Side-chain swaps in a nanobody against a WYL domain protein

The target is a WYL domain-containing protein from Balneolales, possibly a single domain of it.

Target sequence: MSKVTETQQTILRHLIYTEHYNYIREETGLAVGVIRDDLITLSHLNMIEIFEDQDGTAGRKIRHFDNDHPELFHYRATKWGLDAMSSR

Starting nanobody, numbered sequentially along the chain: EVQLVESGGGLVQPGGSLRLSCAASGGTSSLYRIGWFRQAPGKEREFVAAIIPLYGLTAYADSVKGRFTISADNSKNTAYLQMNSLKPEDTAVYYCAKDDTRDGTDWGQGTLVTVSS

Backbone model:
């Protein structure tokens, strides 16, 4: 059922509500390259939603973030993402 | 369409406690994600706490960790926010929502919490 890796599950657990990239980095302690790659994968799997930054808060929902600059966006786990991490 | 109604606000002294309720009615679904938000006069609305009732997963803003507890009663489609050790800076109108909304069209009237001596 679940196809998420351990680092992906860690990221999803911190995205129960919409959070900025910096929160993910600070709370998980994961390397920035790991976070970037996992956010890309989770986005392709429809396990996260992505939002523009609007003065430090989440703004408009968008389909894809700039993969080279994940720090400019906010993220939230989708139902599928929460289901995937919780069914393990 | 689900309607969320906040209740339980009031005037309380610093160090006191209040329990807010967020009751869902109408619509066809149980709530998947329930959040509490607050807005003090002249300030931006801010996140307080969220729960995923199916999994019991919770999240809290740093400013309320250890003092506030979010919970849910799935049989009643109701979420609760237990607020302990209240401080004057907790004074705000408190809103519940089934998602984080950014345009405010899904926000109800809220319930006012005033913490003052």

All structures and binding outcomes here are computational estimates, and none has been measured.

Round 1. What does Y32R+Y55N, in the binder's CDR1 and CDR2, do to the starting design?

Prediction: Binding is much weaker. Y32 lies against target K79 and L82, while Y55 rests on target D83 and S86 and hydrogen-bonds to D83. The variant cannot be placed reliably. Arginine may be repelled by K79, and asparagine may be too short to replace the ring. The starting sequence remains the working design.

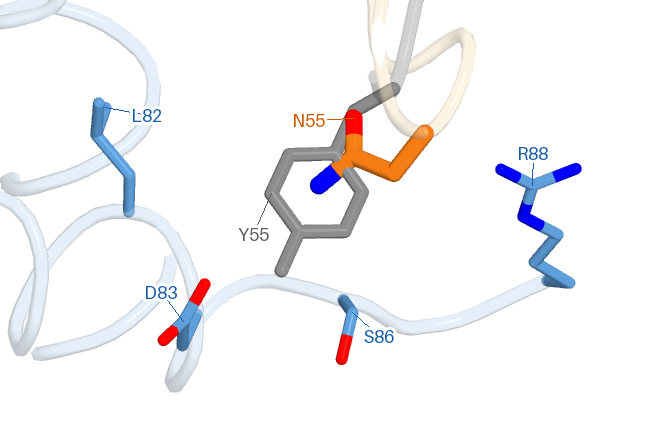
Y55N near target L82, D83 and S86, with the old side chain gray, the new one orange and target residues blue. Only one of the repeated predictions is pictured each time, with dashes for its possible hydrogen bonds; the text follows the consensus of the predictions, so the two can differ.

Round 2. What if Y32A+R102A trims side chains in CDR1 and CDR3?

Prediction: The calculation strongly disfavors the pair, and it is dropped. R102 only grazes target A58, so losing the packing of Y32 on target K79 and L82 seems the likelier cost. With no dependable model of the variant, that remains an inference.

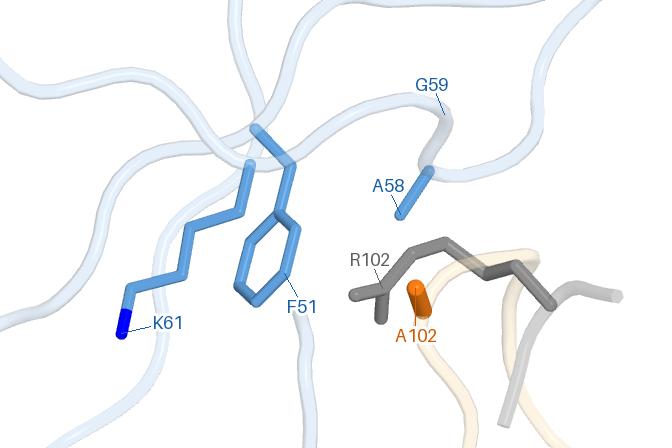
R102A near target A58, G59 and K61.

Round 3. How does A50L+Y55Q, both in CDR2, fare?

Prediction: Affinity falls sharply, and neither swap is kept. A50 has no regular target contact, but leucine might crowd its neighbors. Glutamine can form hydrogen bonds yet lacks the flat face that Y55 sets against target D83 and S86. No convincing complex emerges.

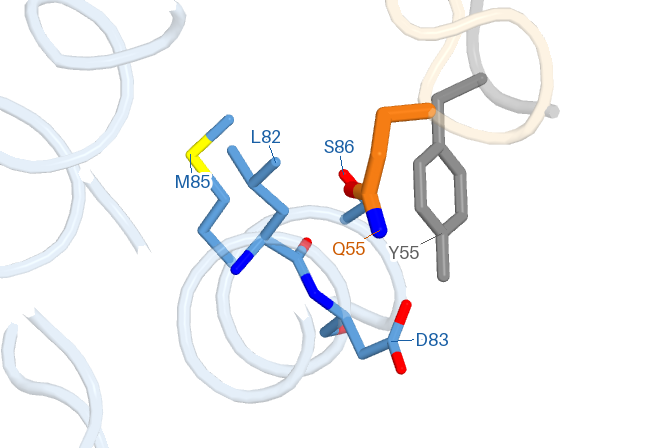
Y55Q, laid onto the earlier pose, near target L82, D83 and S86.

Round 4. What follows from Y32V+D100G, in CDR1 and CDR3?

Prediction: The pair boosts binding and enters the working design. V32 keeps the contact with target K79 but not L82. D100 had packed on target Y17 and R76, with a hydrogen bond to T18 and a salt bridge to R76; glycine merely brushes Y17. Meanwhile, the backbone of binder D99 gains a hydrogen bond to R76. Glycine may let the loop settle differently, though the contacts do not fully explain the gain.

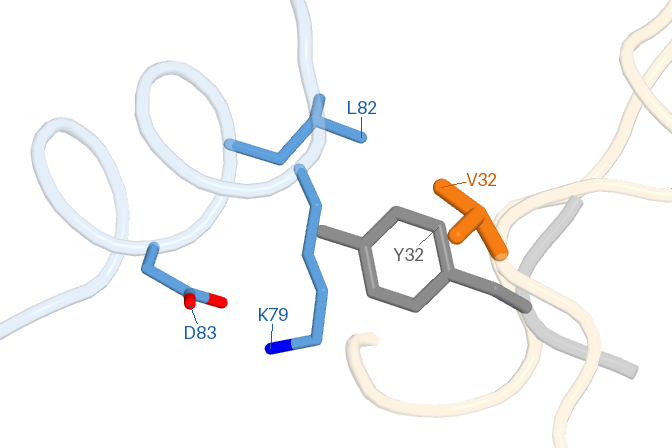
Y32V near target K79, L82 and D83.

Round 5. What happens with G100R+T101I in CDR3?

Prediction: Binding is greatly diminished, so the working design stands. G100 lightly touches target Y17, and T101 lies against target R76. The variant has no trustworthy pose. Arginine might bring positive charge too near R76, or the bulkier isoleucine might fit poorly against it.

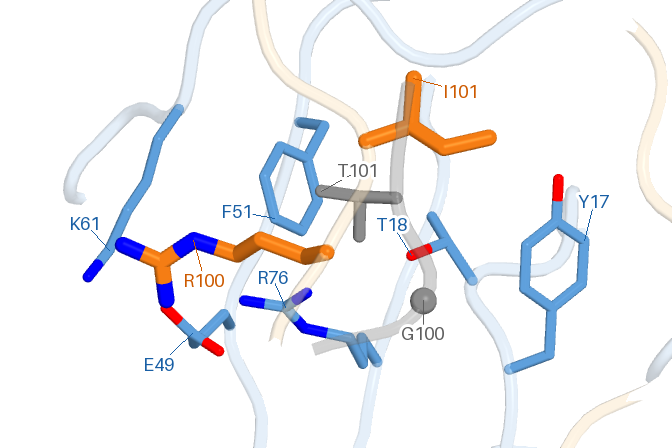
G100R and T101I, laid onto the earlier pose, near target Y17, T18 and R76.

Round 6. What is the effect of R33A+T101N, in CDR1 and CDR3?

Prediction: Affinity drops steeply, and both swaps are discarded. R33 hydrogen-bonds to the backbone of target I16 and A77 and, like T101, packs against target R76. Alanine's side chain cannot make those bonds, which plausibly explains why no clear binding mode is found, although T101N may contribute.

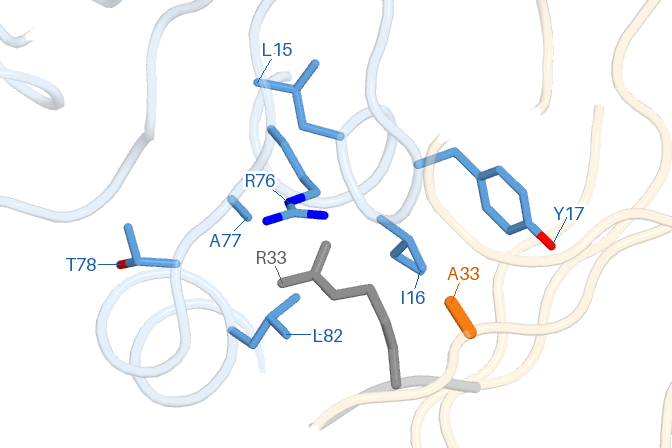
R33A near target I16, R76 and A77.

Round 7. What about removing two CDR3 acids with D99S+D103G?

Prediction: The variant is heavily disfavored and set aside, its position on the target uncertain. D99 bonds to target R76 through its backbone, which serine retains, and D103 only skims target G59 and R60. These contacts explain little; loop shape or lost negative charge could matter.

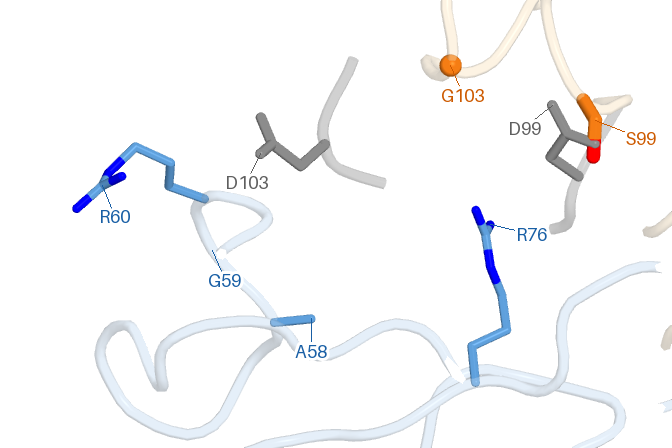
D99S and D103G, laid onto the earlier pose, near target G59, R60 and R76.

Round 8. How does CDR2 respond to Y55I+L57T?

Prediction: Binding weakens greatly, and the pair is not kept. Y55 covers target L82, D83 and S86, and L57 sits against target I16 and M85. Isoleucine cannot supply the hydrogen bond to D83, and threonine offers less nonpolar surface than leucine. Either loss could explain the lack of a reliable complex.

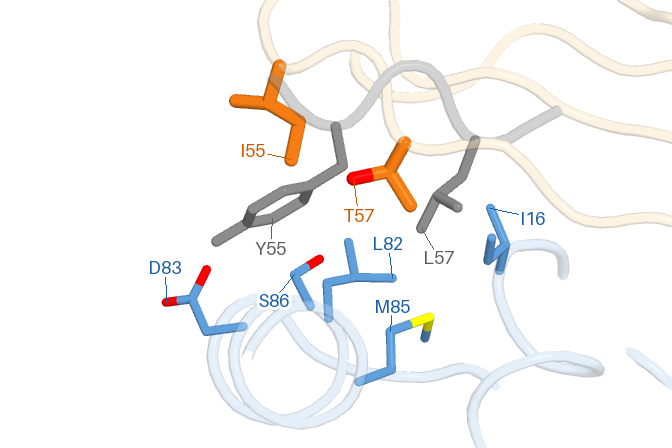
Y55I and L57T near target I16, L82, D83, M85 and S86.

Round 9. What comes of I52V+R102E, in CDR2 and CDR3?

Prediction: Affinity rises, and both swaps join the working design. The smaller V52 still packs on target L82 but gives up I16. R102 had just grazed target T57, whereas E102 forms a salt bridge with target R76, and the backbone bond from binder D99 to R76 disappears. Removing a positive charge near R76 plausibly helps, though neither swap is tested alone.

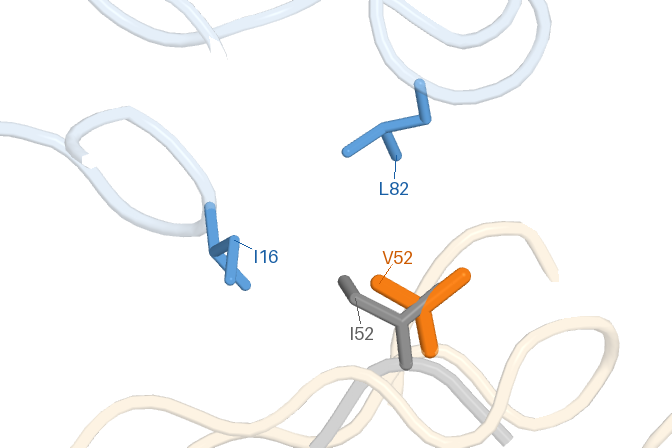
I52V near target I16 and L82.

Round 10. What does V32Y+G100E, in CDR1 and CDR3, do?

Prediction: Binding is weaker, so the working design is unchanged. V32 touches only target K79, while tyrosine adds packing on L82 and hydrogen bonds to D83 and the K79 backbone. Unlike glycine, which has no steady contact, E100 packs on target Y17 and bonds to R76 through its backbone. However, binder V52 loses target L82. More contacts need not mean a better modelled fit.

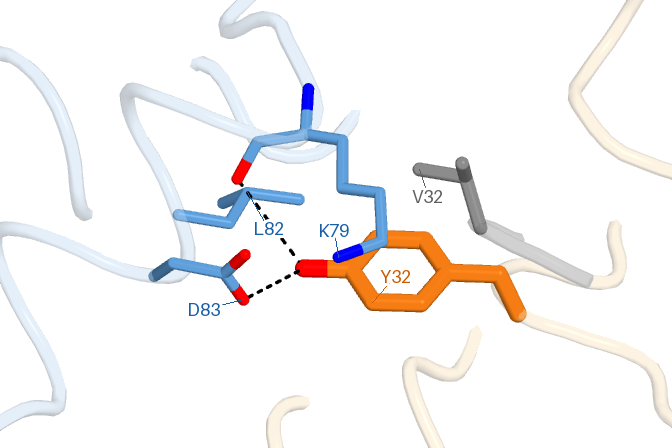
V32Y near target K79, L82 and D83.

Round 11. And if the same two loops carry V32Y+E102F?

Prediction: Binding is far weaker, and neither swap is adopted. Y32 again reaches target K79, L82 and D83. Position 102 trades its salt bridge to target R76 for packing on Y17, and binder D103 pairs with R76 instead. V52 again loses target L82, suggesting that the large ring at 32 displaces it.

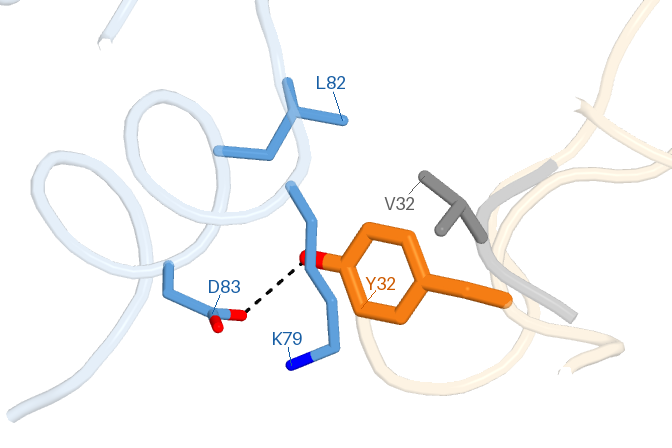
V32Y near target K79, L82 and D83.

Round 12. How does R33K+Y55P, in CDR1 and CDR2, compare?

Prediction: The calculation strongly disfavors it, and it goes no further. Lysine keeps the charge of R33 but lacks the branched tip that bonds to the backbone of target I16 and A77. Proline removes the hydrogen bond from Y55 to target D83 and may bend the loop. The variant's placement is too uncertain to separate these effects.

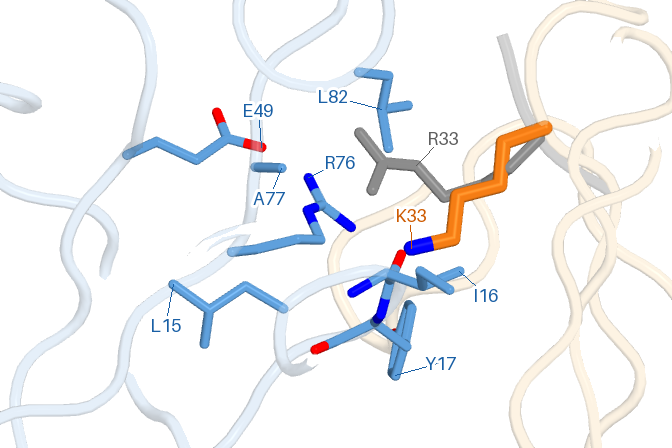
R33K, laid onto the earlier pose, near target I16, R76 and A77.

Round 13. What do the conservative swaps L57I+D99E, in CDR2 and CDR3, do?

Prediction: They diminish binding severely and are left behind, with no credible pose obtained. L57 fits against target I16 and M85, while D99 hardly meets target R76. Isoleucine branches nearer the backbone and may fit less well, but the contacts give no firm explanation.

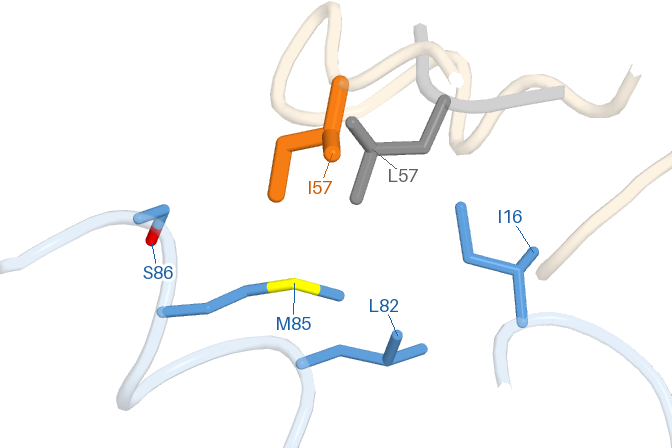
L57I near target I16, L82 and M85.

Round 14. What results when Y55T+E102Y alters CDR2 and CDR3?

Prediction: Affinity falls a long way, and the working design stays. Threonine has a hydroxyl but probably cannot reach target D83 or cover S86 as Y55 does. Tyrosine at 102 also gives up the salt bridge to target R76. No dependable structure shows what replaces these contacts.

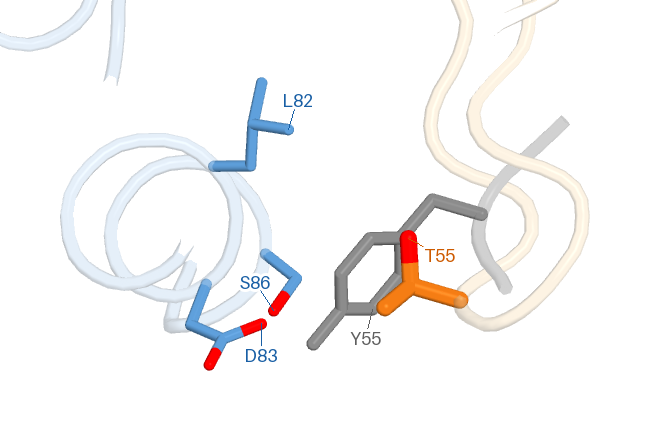
Y55T near target L82, D83 and S86.

Round 15. What about Y55E+A59L in CDR2?

Prediction: Binding is much weaker, and the pair is rejected. Glutamate would put negative charge beside target D83, where Y55 makes a hydrogen bond. A59 already touches target I16, so leucine may have no room. Both reasons are tentative, since the variant finds no well-defined position.

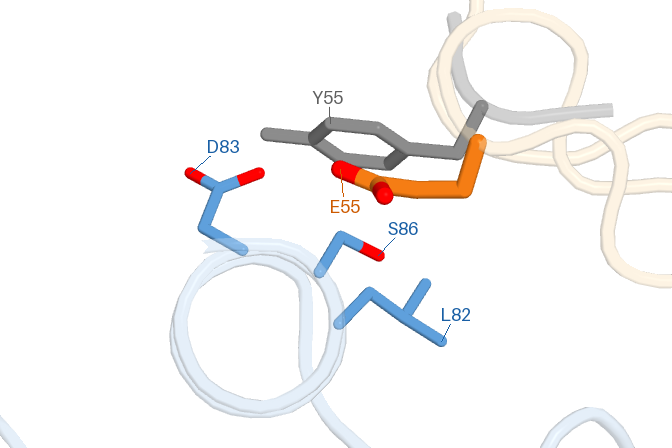
Y55E, laid onto the earlier pose, near target L82, D83 and S86.

Round 16. What does G100E+E102F do in CDR3?

Prediction: The calculation favors the pair, which becomes part of the working design. F102 exchanges the salt bridge to target R76 for packing on target Y17, a suitable partner for an aromatic ring. E100, like glycine, makes no lasting contact, and binder D99 now lies near the like-charged target E49. The ring packing may drive the gain, but neither swap is isolated. Each is disfavored alongside V32Y, which points to that tyrosine as the likely liability in rounds 10 and 11.

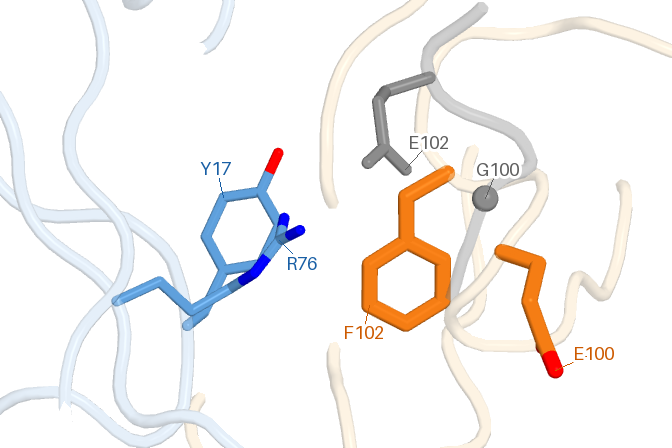
G100E and E102F near target Y17 and R76.

The best design overall is that of round 16, carrying Y32V+I52V+D100E+R102F relative to the start. Its predicted binding is far stronger, and its interface is modelled with moderate confidence.

Final sequence: EVQLVESGGGLVQPGGSLRLSCAASGGTSSLVRIGWFRQAPGKEREFVAAIVPLYGLTAYADSVKGRFTISADNSKNTAYLQMNSLKPEDTAVYYCAKDETFDGTDWGQGTLVTVSS

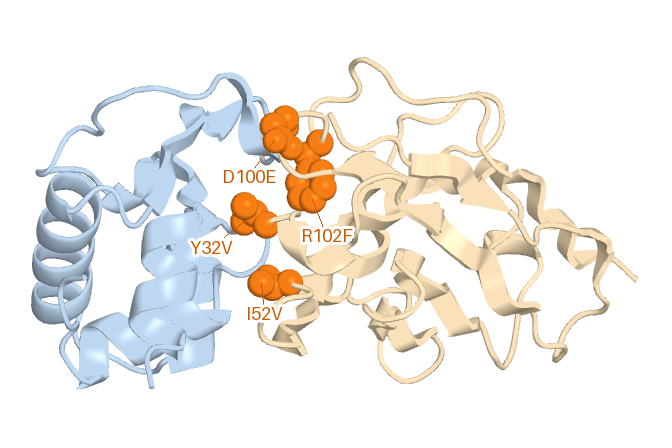
The final complex, with the target pale blue, the binder pale orange and side chains that differ from the start as orange spheres.

For this target, the predictions favor nonpolar cover of its I16, Y17, L82 and M85, supported by a few hydrogen bonds. Binder F37, F47 and F102 pack on target Y17. Binder L57 and a small A59 meet target I16, with L57 also reaching M85. Compact valines at binder 32 and 52 suit target K79 and L82, respectively. Arginine at binder 33 bonds to the backbone of target I16 and A77, and tyrosine at 55 packs on target L82, D83 and S86 while bonding to D83. Binder 100 accepts glycine or glutamate, and a salt bridge to target R76 appears optional.

The predictions argue against replacing binder R33, Y55 or L57, even with similar residues, against restoring tyrosine at 32 beside V52, and perhaps against positive charge in CDR3 near target R76. Because every swap comes paired with another, these preferences remain inferences.